Designing an antibody Fv against a polymerase nucleotidyl transferase domain-containing protein

The target, from unclassified Syntrophus: MKDLATSKDISSRDRDILIKLKEIVRVIIPTATVLLYGSVARGTQDEESDYDVLILTDAPLSTKEEDAVTDAVYDLELEQGIVVSTLFYTKNFWAAPLAQVLPFHQRVREDGVVI

The starting design, numbered sequentially along each chain: VH: QVQLQESGAELVRPGASVKLSCKASGYMRSFLLDNWVKQRPGQGLEWIGNIFPPLWTINYNQKFKDKATLTVDKSSNTAYIQLSSPTSEDSAVYYCTRLRLFYYYWGQGTTLTVSA VL: DIQLTQSPALMSASPGEKVTMTCSASSSVDRRYWYQQKPRSSPKPWIYLASFKASGVPARFSGSGSGTSYSLTISSMEAEDAATYYCQQANKPPWTFGGGTKLELK

In silico complex, binder last:
Amino acid sequence: MKDLATSKDISSRDRDILIKLKEIVRVIIPTATVLLYGSVARGTQDEESDYDVLILTDAPLSTKEEDAVTDAVYDLELEQGIVVSTLFYTKNFWAAPLAQVLPFHQRVREDGVVI
Amino acid sequence: QVQLQESGAELVRPGASVKLSCKASGYMRSFLLDNWVKQRPGQGLEWIGNIFPPLWTINYNQKFKDKATLTVDKSSNTAYIQLSSPTSEDSAVYYCTRLRLFYYYWGQGTTLTVSA
Amino acid sequence: DIQLTQSPALMSASPGEKVTMTCSASSSVDRRYWYQQKPRSSPKPWIYLASFKASGVPARFSGSGSGTSYSLTISSMEAEDAATYYCQQANKPPWTFGGGTKLELK
Repeated sequence: MKDLATSKDISSRDRDILIKLKEIVRVIIPTATVLLYGSVARGTQDEESDYDVLILTDAPLSTKEEDAVTDAVYDLELEQGIVVSTLFYTKNFWAAPLAQVLPFHQRVREDGVVI
Repeated sequence: QVQLQESGAELVRPGASVKLSCKASGYMRSFLLDNWVKQRPGQGLEWIGNIFPPLWTINYNQKFKDKATLTVDKSSNTAYIQLSSPTSEDSAVYYCTRLRLFYYYWGQGTTLTVSA
Repeated sequence: DIQLTQSPALMSASPGEKVTMTCSASSSVDRRYWYQQKPRSSPKPWIYLASFKASGVPARFSGSGSGTSYSLTISSMEAEDAATYYCQQANKPPWTFGGGTKLELK
């Protein structure tokens, strides 16, 4: 897992977008951890690739909280001309042994970028 | 373009409740945060509190919890601060600052003077 | 509460001088802002999220730093830069401002 600040595979434009995305999420969910995964995190994206984002929270989100995040992310998508795919898990689930053996978890741990 | 227009200067007597307003134009959706900030003459900035419209939660700086009441009128996109039992220490400029995405927009400020 | 300490409180610079002012936080912050305020005017967003310049901010301004220390730099002072600069954190309520750095033209 890499930090955004030290990642060399992330362009200056993508870095700026990801910092703004993290801000929008953390205004709504102040304790959230925001992770980038997928092709942009690997540096294998094309011009049409989504920003795949994993959001880890202290507690399960209510419908209102998820909608607030999705609505704010949509405004960013419109402003920046991008597509963001969001996925939510709790930090407790993500840290649990059962989650850690899943292929998705291992892929995020290997290729993911902490924003 | 988003613009915030605050209500005009107020001169009030001690104890006379006052309500200040901050109307948005150029943006008709709810802001993520509706903040109020106080600045006394020659002094720095103090955060009073905010409203978080996505969940309609209200957060106050403890210093102002018994002084200020924050509300938002969704239909007019106008934020309000009501100050109870004003004293000379409440004489200040009151700014609204409202968050859209990652950018805080600021009103021009409302000068409140509480007469002796 | 997260306390922000700005230094220096007052400084002067001649035209062309490099200016650096700092903001020190009592705990780590990454939601950080700078505002410029001139007399009889509202604070104006200047630098947001530590390093992004607000619209209309001259190229000579930059923001930097991480963790508990961050700074605002003017690469070459101009007369119009004389103002008071405030830092702000938005990591944890109550949101707090630094005490300000007043920058005067020498």

All structures and binding effects here are predicted, not measured, and could be wrong.

The first trial pairs light R31N with light N91D. In CDR-L1, R31 forms a salt bridge with target E23 and rests against V27, while N91 in CDR-L3 grazes target R26. How does the pair compare with the incumbent, the best design so far? It ranks lower. N31 hydrogen-bonds to E23, and D91 bridges to R26 as light D30 loses its own bridge there. The new charge pair may simply displace an old one, leaving the loss at E23 unpaid.

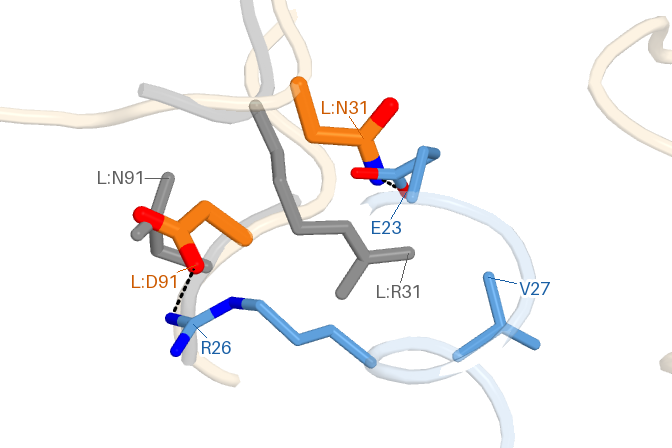
Light R31N and N91D near target E23, R26 and V27, with old side chains gray, new ones orange and the target blue. These views use one predicted model apiece and draw its polar contacts as dashes; a bond that most other predictions lack is treated as absent in the text.

What if light R31Y alone replaces that arginine beside target E23? The design ranks far lower. Tyrosine lies against E23 and hydrogen-bonds to target R26, but has no charge. Both replacements at this position suggest that E23 favors a positive partner.

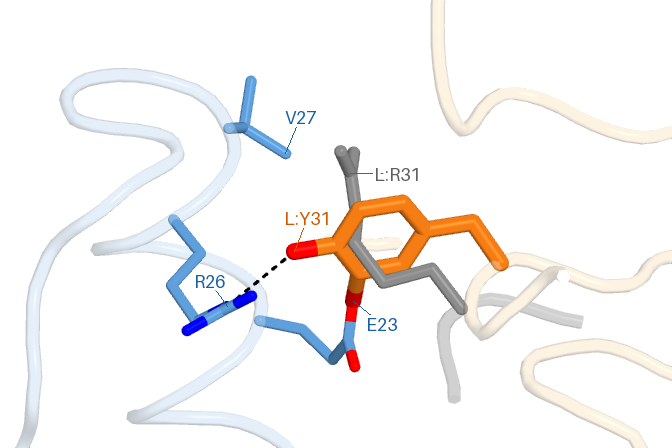
Light R31Y with target E23, R26 and V27.

Heavy D34 in CDR-H1 has no lasting contact with the target. Does D34V matter? The ranking hardly moves. Valine makes no contact either, and the loss of packing by heavy L32 and P54 carries no evident cost.

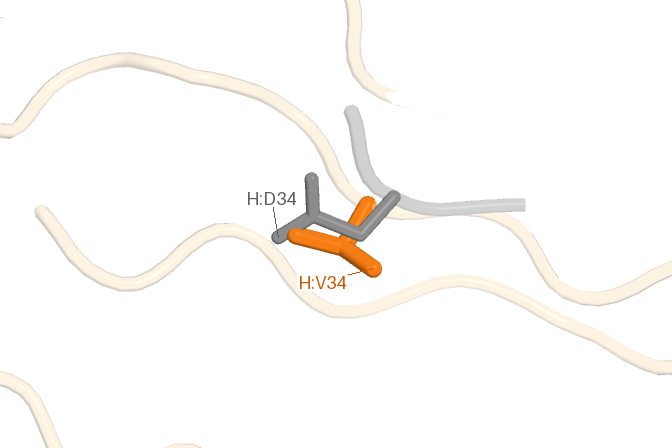
Heavy D34V, with no target residue near enough to draw.

Light Y33 in CDR-L1 hydrogen-bonds to target E23. What happens when Y33F removes its hydroxyl? The design ranks about the same. Phenylalanine only brushes E23, so the bond seems dispensable, perhaps because light R31 already serves that carboxylate.

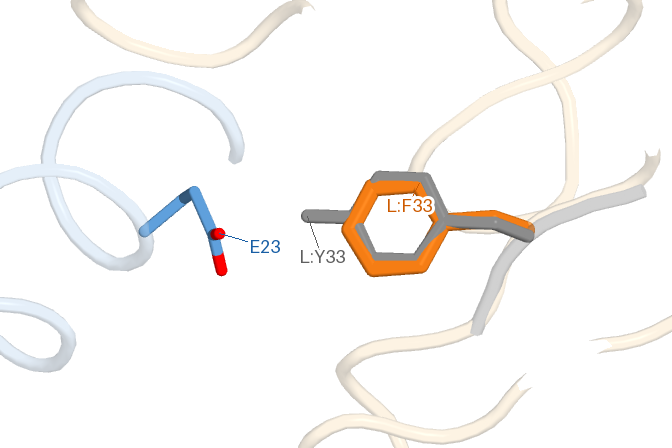
Light Y33F beside target E23.

Heavy Y27 in CDR-H1 skims target D75, and light F52 in CDR-L2 covers target D16, I19 and K20. How do heavy Y27Q and light F52Y fare together? They rank lower. Q27 makes no steady contact, and Y52 loses I19. Poorer hydrophobic packing may contribute, though either replacement could be responsible.

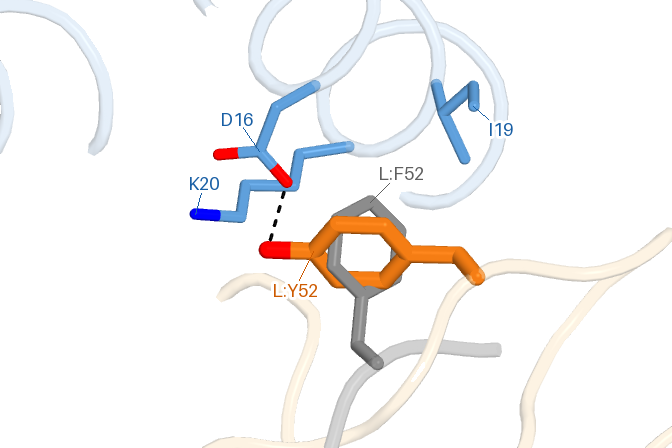
Light F52Y with target D16, I19 and K20.

Heavy F52 in CDR-H2 sits against target I28. What comes of heavy F52Y combined with light F52L, at the ring covering target D16, I19 and K20? The result ranks lower. The tyrosine keeps I28 and adds target A68, while the leucine loses I19. The smaller side chain may cover that helix less well, but it is not tested alone.

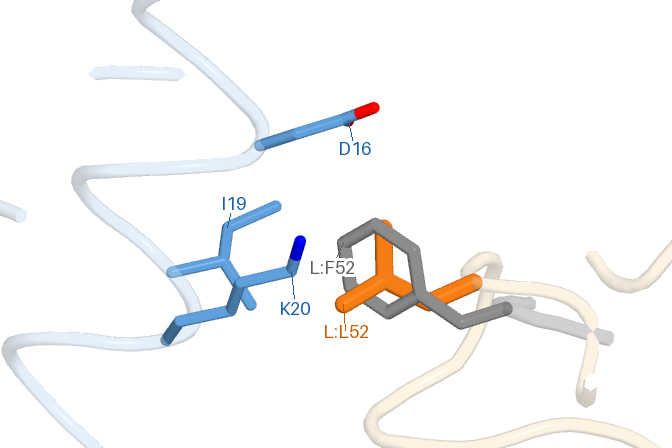
Light F52L with target D16, I19 and K20.

Can light Y33N shorten the residue that hydrogen-bonds to target E23 without penalty? The design stays about level with the incumbent. Asparagine makes no steady contact, suggesting that the ring, like the hydroxyl, adds little.

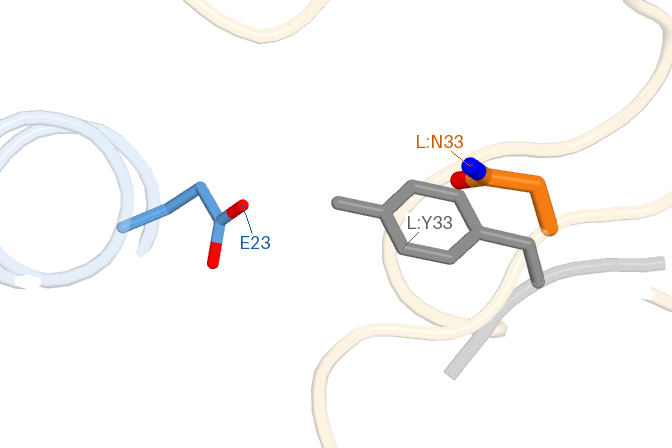
Light Y33N near target E23.

Heavy Y103 in CDR-H3 has no regular partner on the target. What does Y103R do? It leaves the ranking essentially unchanged. Arginine forms a salt bridge with target E79, but the cost of shedding water and fixing a flexible side chain may cancel the gain.

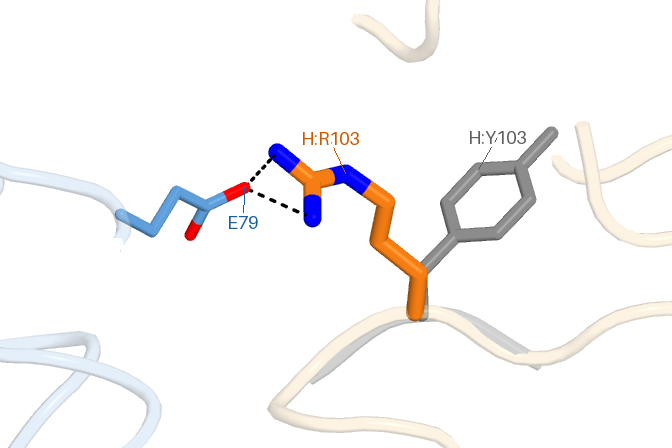
Heavy Y103R with target E79.

How does heavy F52A fare, trimming the ring that rests on target I28? It ranks lower. Alanine cannot reach I28, and CDR-H1 contacts shift, with heavy L32 and L33 leaving target V27 and heavy F31 moving in. The ring probably both covers this hydrophobic patch and supports the neighboring loop.

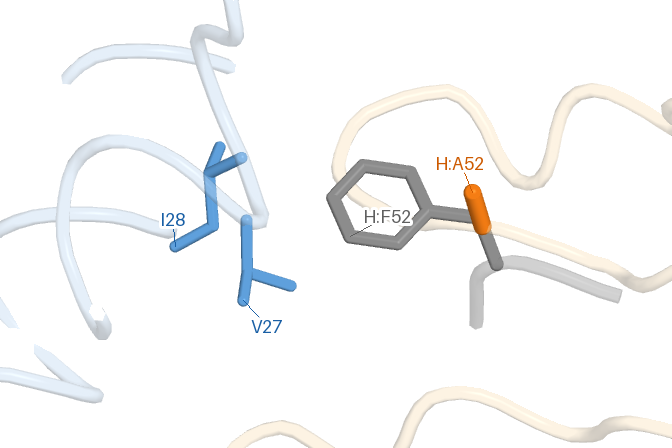
Heavy F52A near target V27 and I28.

Light D30 in CDR-L1 pairs with target K22 and R26, and light F52 spans target D16, I19 and K20. What follows from D30A with F52R? The combination ranks lower. Alanine loses both salt bridges, and arginine gains one with D16 but leaves I19 and K20. One new charge pair apparently cannot offset the combined losses.

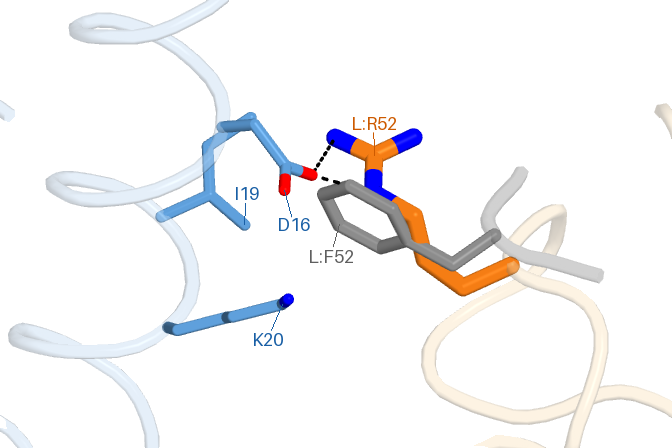
Light F52R with target D16, I19 and K20.

Heavy P54 in CDR-H2 touches target A68, and heavy F102 in CDR-H3 touches target K20. Where do P54E and F102Y place the design? It ranks higher and becomes the incumbent. E54 merely grazes target K64, whereas Y102 nestles among target K20, E23, I24 and E79 and hydrogen-bonds to E79. A ring with a polar tip plausibly suits this mixed surface, though the two replacements are not separated.

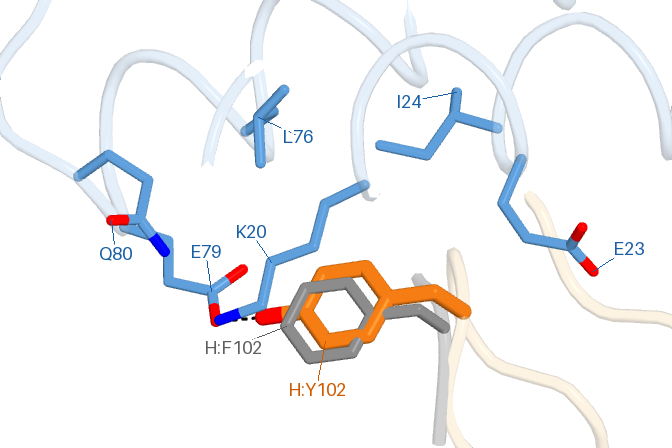
Heavy F102Y among target K20, E23, I24, L76 and E79.

Heavy L55 in CDR-H2 now contacts target I28, K64 and E65. What is the effect of L55Y? The design ranks lower. Tyrosine keeps K64 and reaches target A68 but gives up I28 and E65, and heavy W56 loses its contact with K64. The rigid ring probably fits this space less well than leucine.

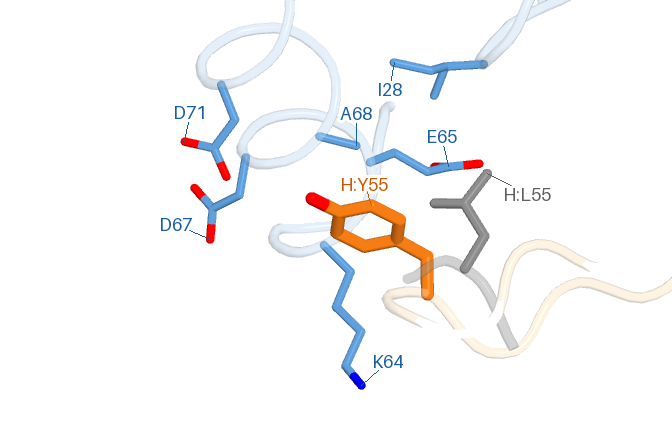
Heavy L55Y near target I28, K64, E65 and A68.

Heavy L33 in CDR-H1 just brushes target V27. How does L33R fare alongside light F52Y, at the ring on target D16, I19 and K20? The pair ranks far lower. R33 presses against V27, and heavy F52 loses target I28. Light Y52 hydrogen-bonds to D16 but leaves K20. A charge against the hydrophobic patch is a plausible cause, although light F52Y has now appeared in two lower-ranked designs.

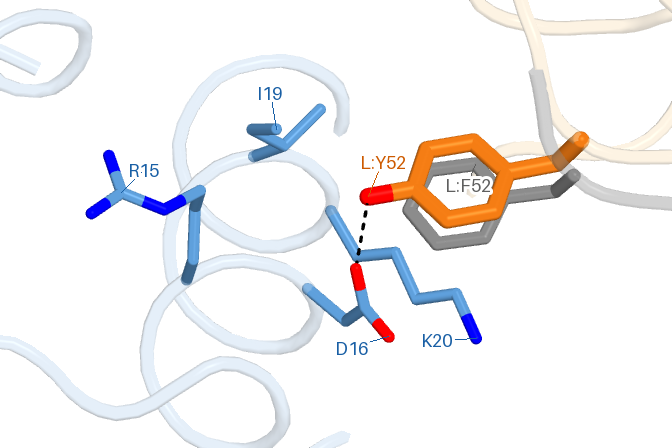
Light F52Y with target R15, D16, I19 and K20.

Heavy R29 in CDR-H1 lies against target Y74 and forms a salt bridge with D75, while light P93 in CDR-L3 has no stable contact. What do heavy R29S and light P93I bring? The design ranks higher, and both are carried forward. S29 only skims D75, and I93 stays off the target. Elsewhere, heavy S30 meets target D71 and heavy R100 bridges to target E79. The loops may settle more favorably, but the replaced residues' own contacts do not explain the gain.

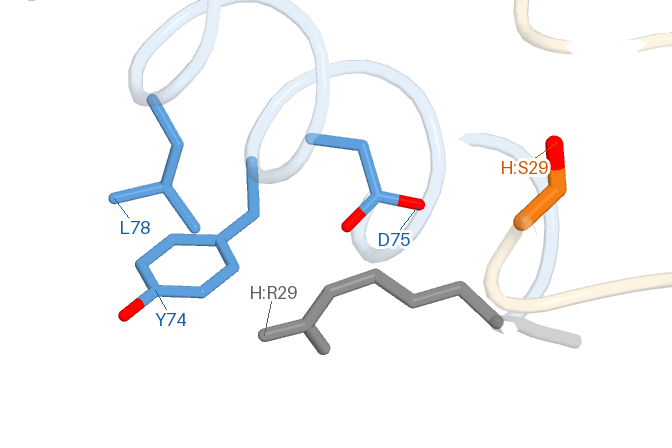
Heavy R29S near target Y74, D75 and L78.

Heavy T57 in CDR-H2 makes no sustained contact. How does T57R compare? It ranks higher and takes over as the incumbent. Arginine hydrogen-bonds to the backbone of target I28 and forms a salt bridge with target E65. Its length and several hydrogen-bond donors likely let it link the two sites.

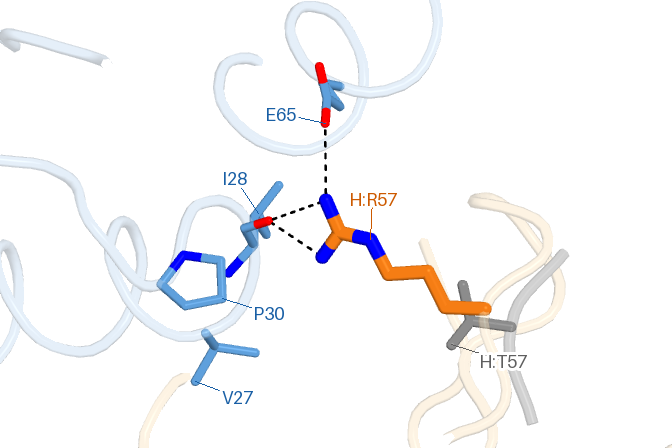
Heavy T57R with target V27, I28, P30 and E65.

Heavy Y27 grazes target D75, and heavy Y104 in CDR-H3 grazes target E23 and V27. What happens with Y27H and Y104N? The design ranks lower. Neither new residue holds a contact, and heavy S30, F31 and W56 lose packing. One or both tyrosines may help shape the loops despite touching the target so little.

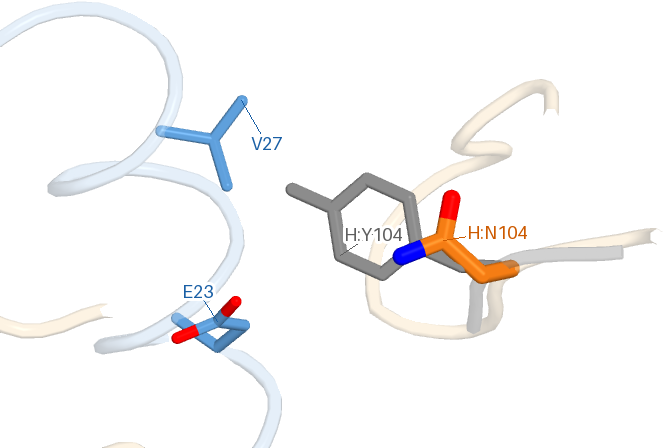
Heavy Y104N near target E23 and V27.

Heavy L101 in CDR-H3 contacts target I24, D75 and E79, while heavy Y102 fits among target K20, E23, I24, L76 and E79. What about L101S with Y102W? Together they rank lower. Serine loses the leucine's contacts, and tryptophan keeps K20, I24 and L76 but loses E23 and the hydrogen bond to E79. Heavy R100 also parts from E79. Reduced packing and lost polar bonds probably both matter.

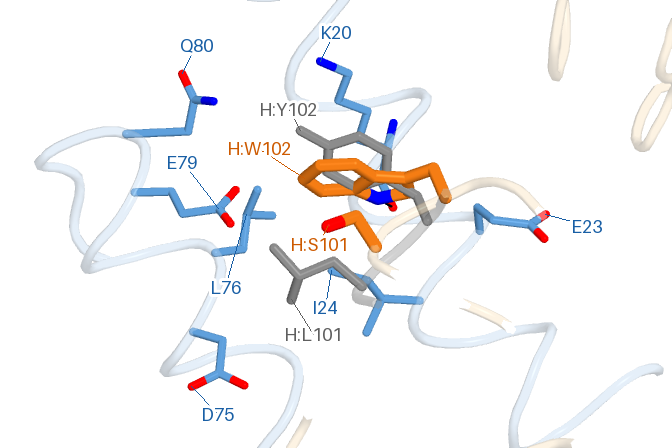
Heavy L101S and Y102W near target K20, I24, D75, L76 and E79.

The best design overall carries heavy R29S, P54E, T57R and F102Y with light P93I. It ranks far higher than the start, and its modelled interface is confident.

Its sequence: VH: QVQLQESGAELVRPGASVKLSCKASGYMSSFLLDNWVKQRPGQGLEWIGNIFPELWRINYNQKFKDKATLTVDKSSNTAYIQLSSPTSEDSAVYYCTRLRLYYYYWGQGTTLTVSA VL: DIQLTQSPALMSASPGEKVTMTCSASSSVDRRYWYQQKPRSSPKPWIYLASFKASGVPARFSGSGSGTSYSLTISSMEAEDAATYYCQQANKIPWTFGGGTKLELK

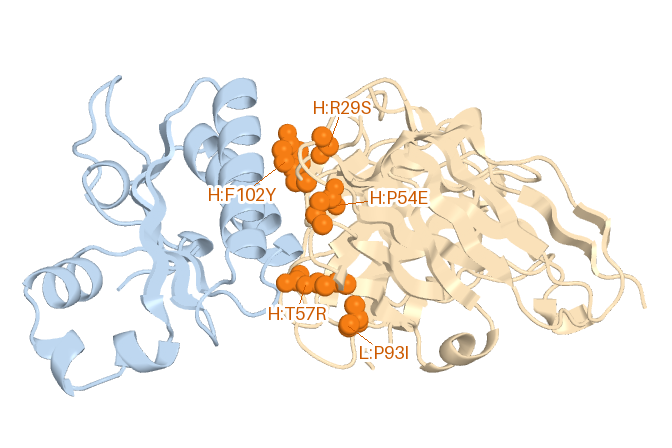
The final complex, with the target pale blue, the binder pale orange and side chains that differ from the start as orange spheres.

The predictions favor a binder that covers the target's hydrophobic helical surface and answers the charges around it. Target V27 and I28 take nonpolar side chains, supplied by heavy L99, F31 and F52, with leucine preferred to tyrosine at nearby heavy 55. Around target I24 and E79, the favored pair is heavy L101 and Y102, whose hydroxyl reaches the carboxylate. Arginine suits heavy 57, facing target E65 and the I28 backbone, and light 31, facing target E23. Judging only from paired replacements, light 30 is best left acidic for target K22 and R26, and light 52 as phenylalanine over target D16, I19 and K20.

The predictions argue against neutralizing light R31 or cutting heavy F52 down to alanine and, less certainly, against placing a charge on target V27 or replacing heavy Y27 and Y104. A polar contact alone is no guarantee of better predicted binding, since adding a salt bridge at heavy 103 or removing a hydrogen bond at light 33 makes little difference.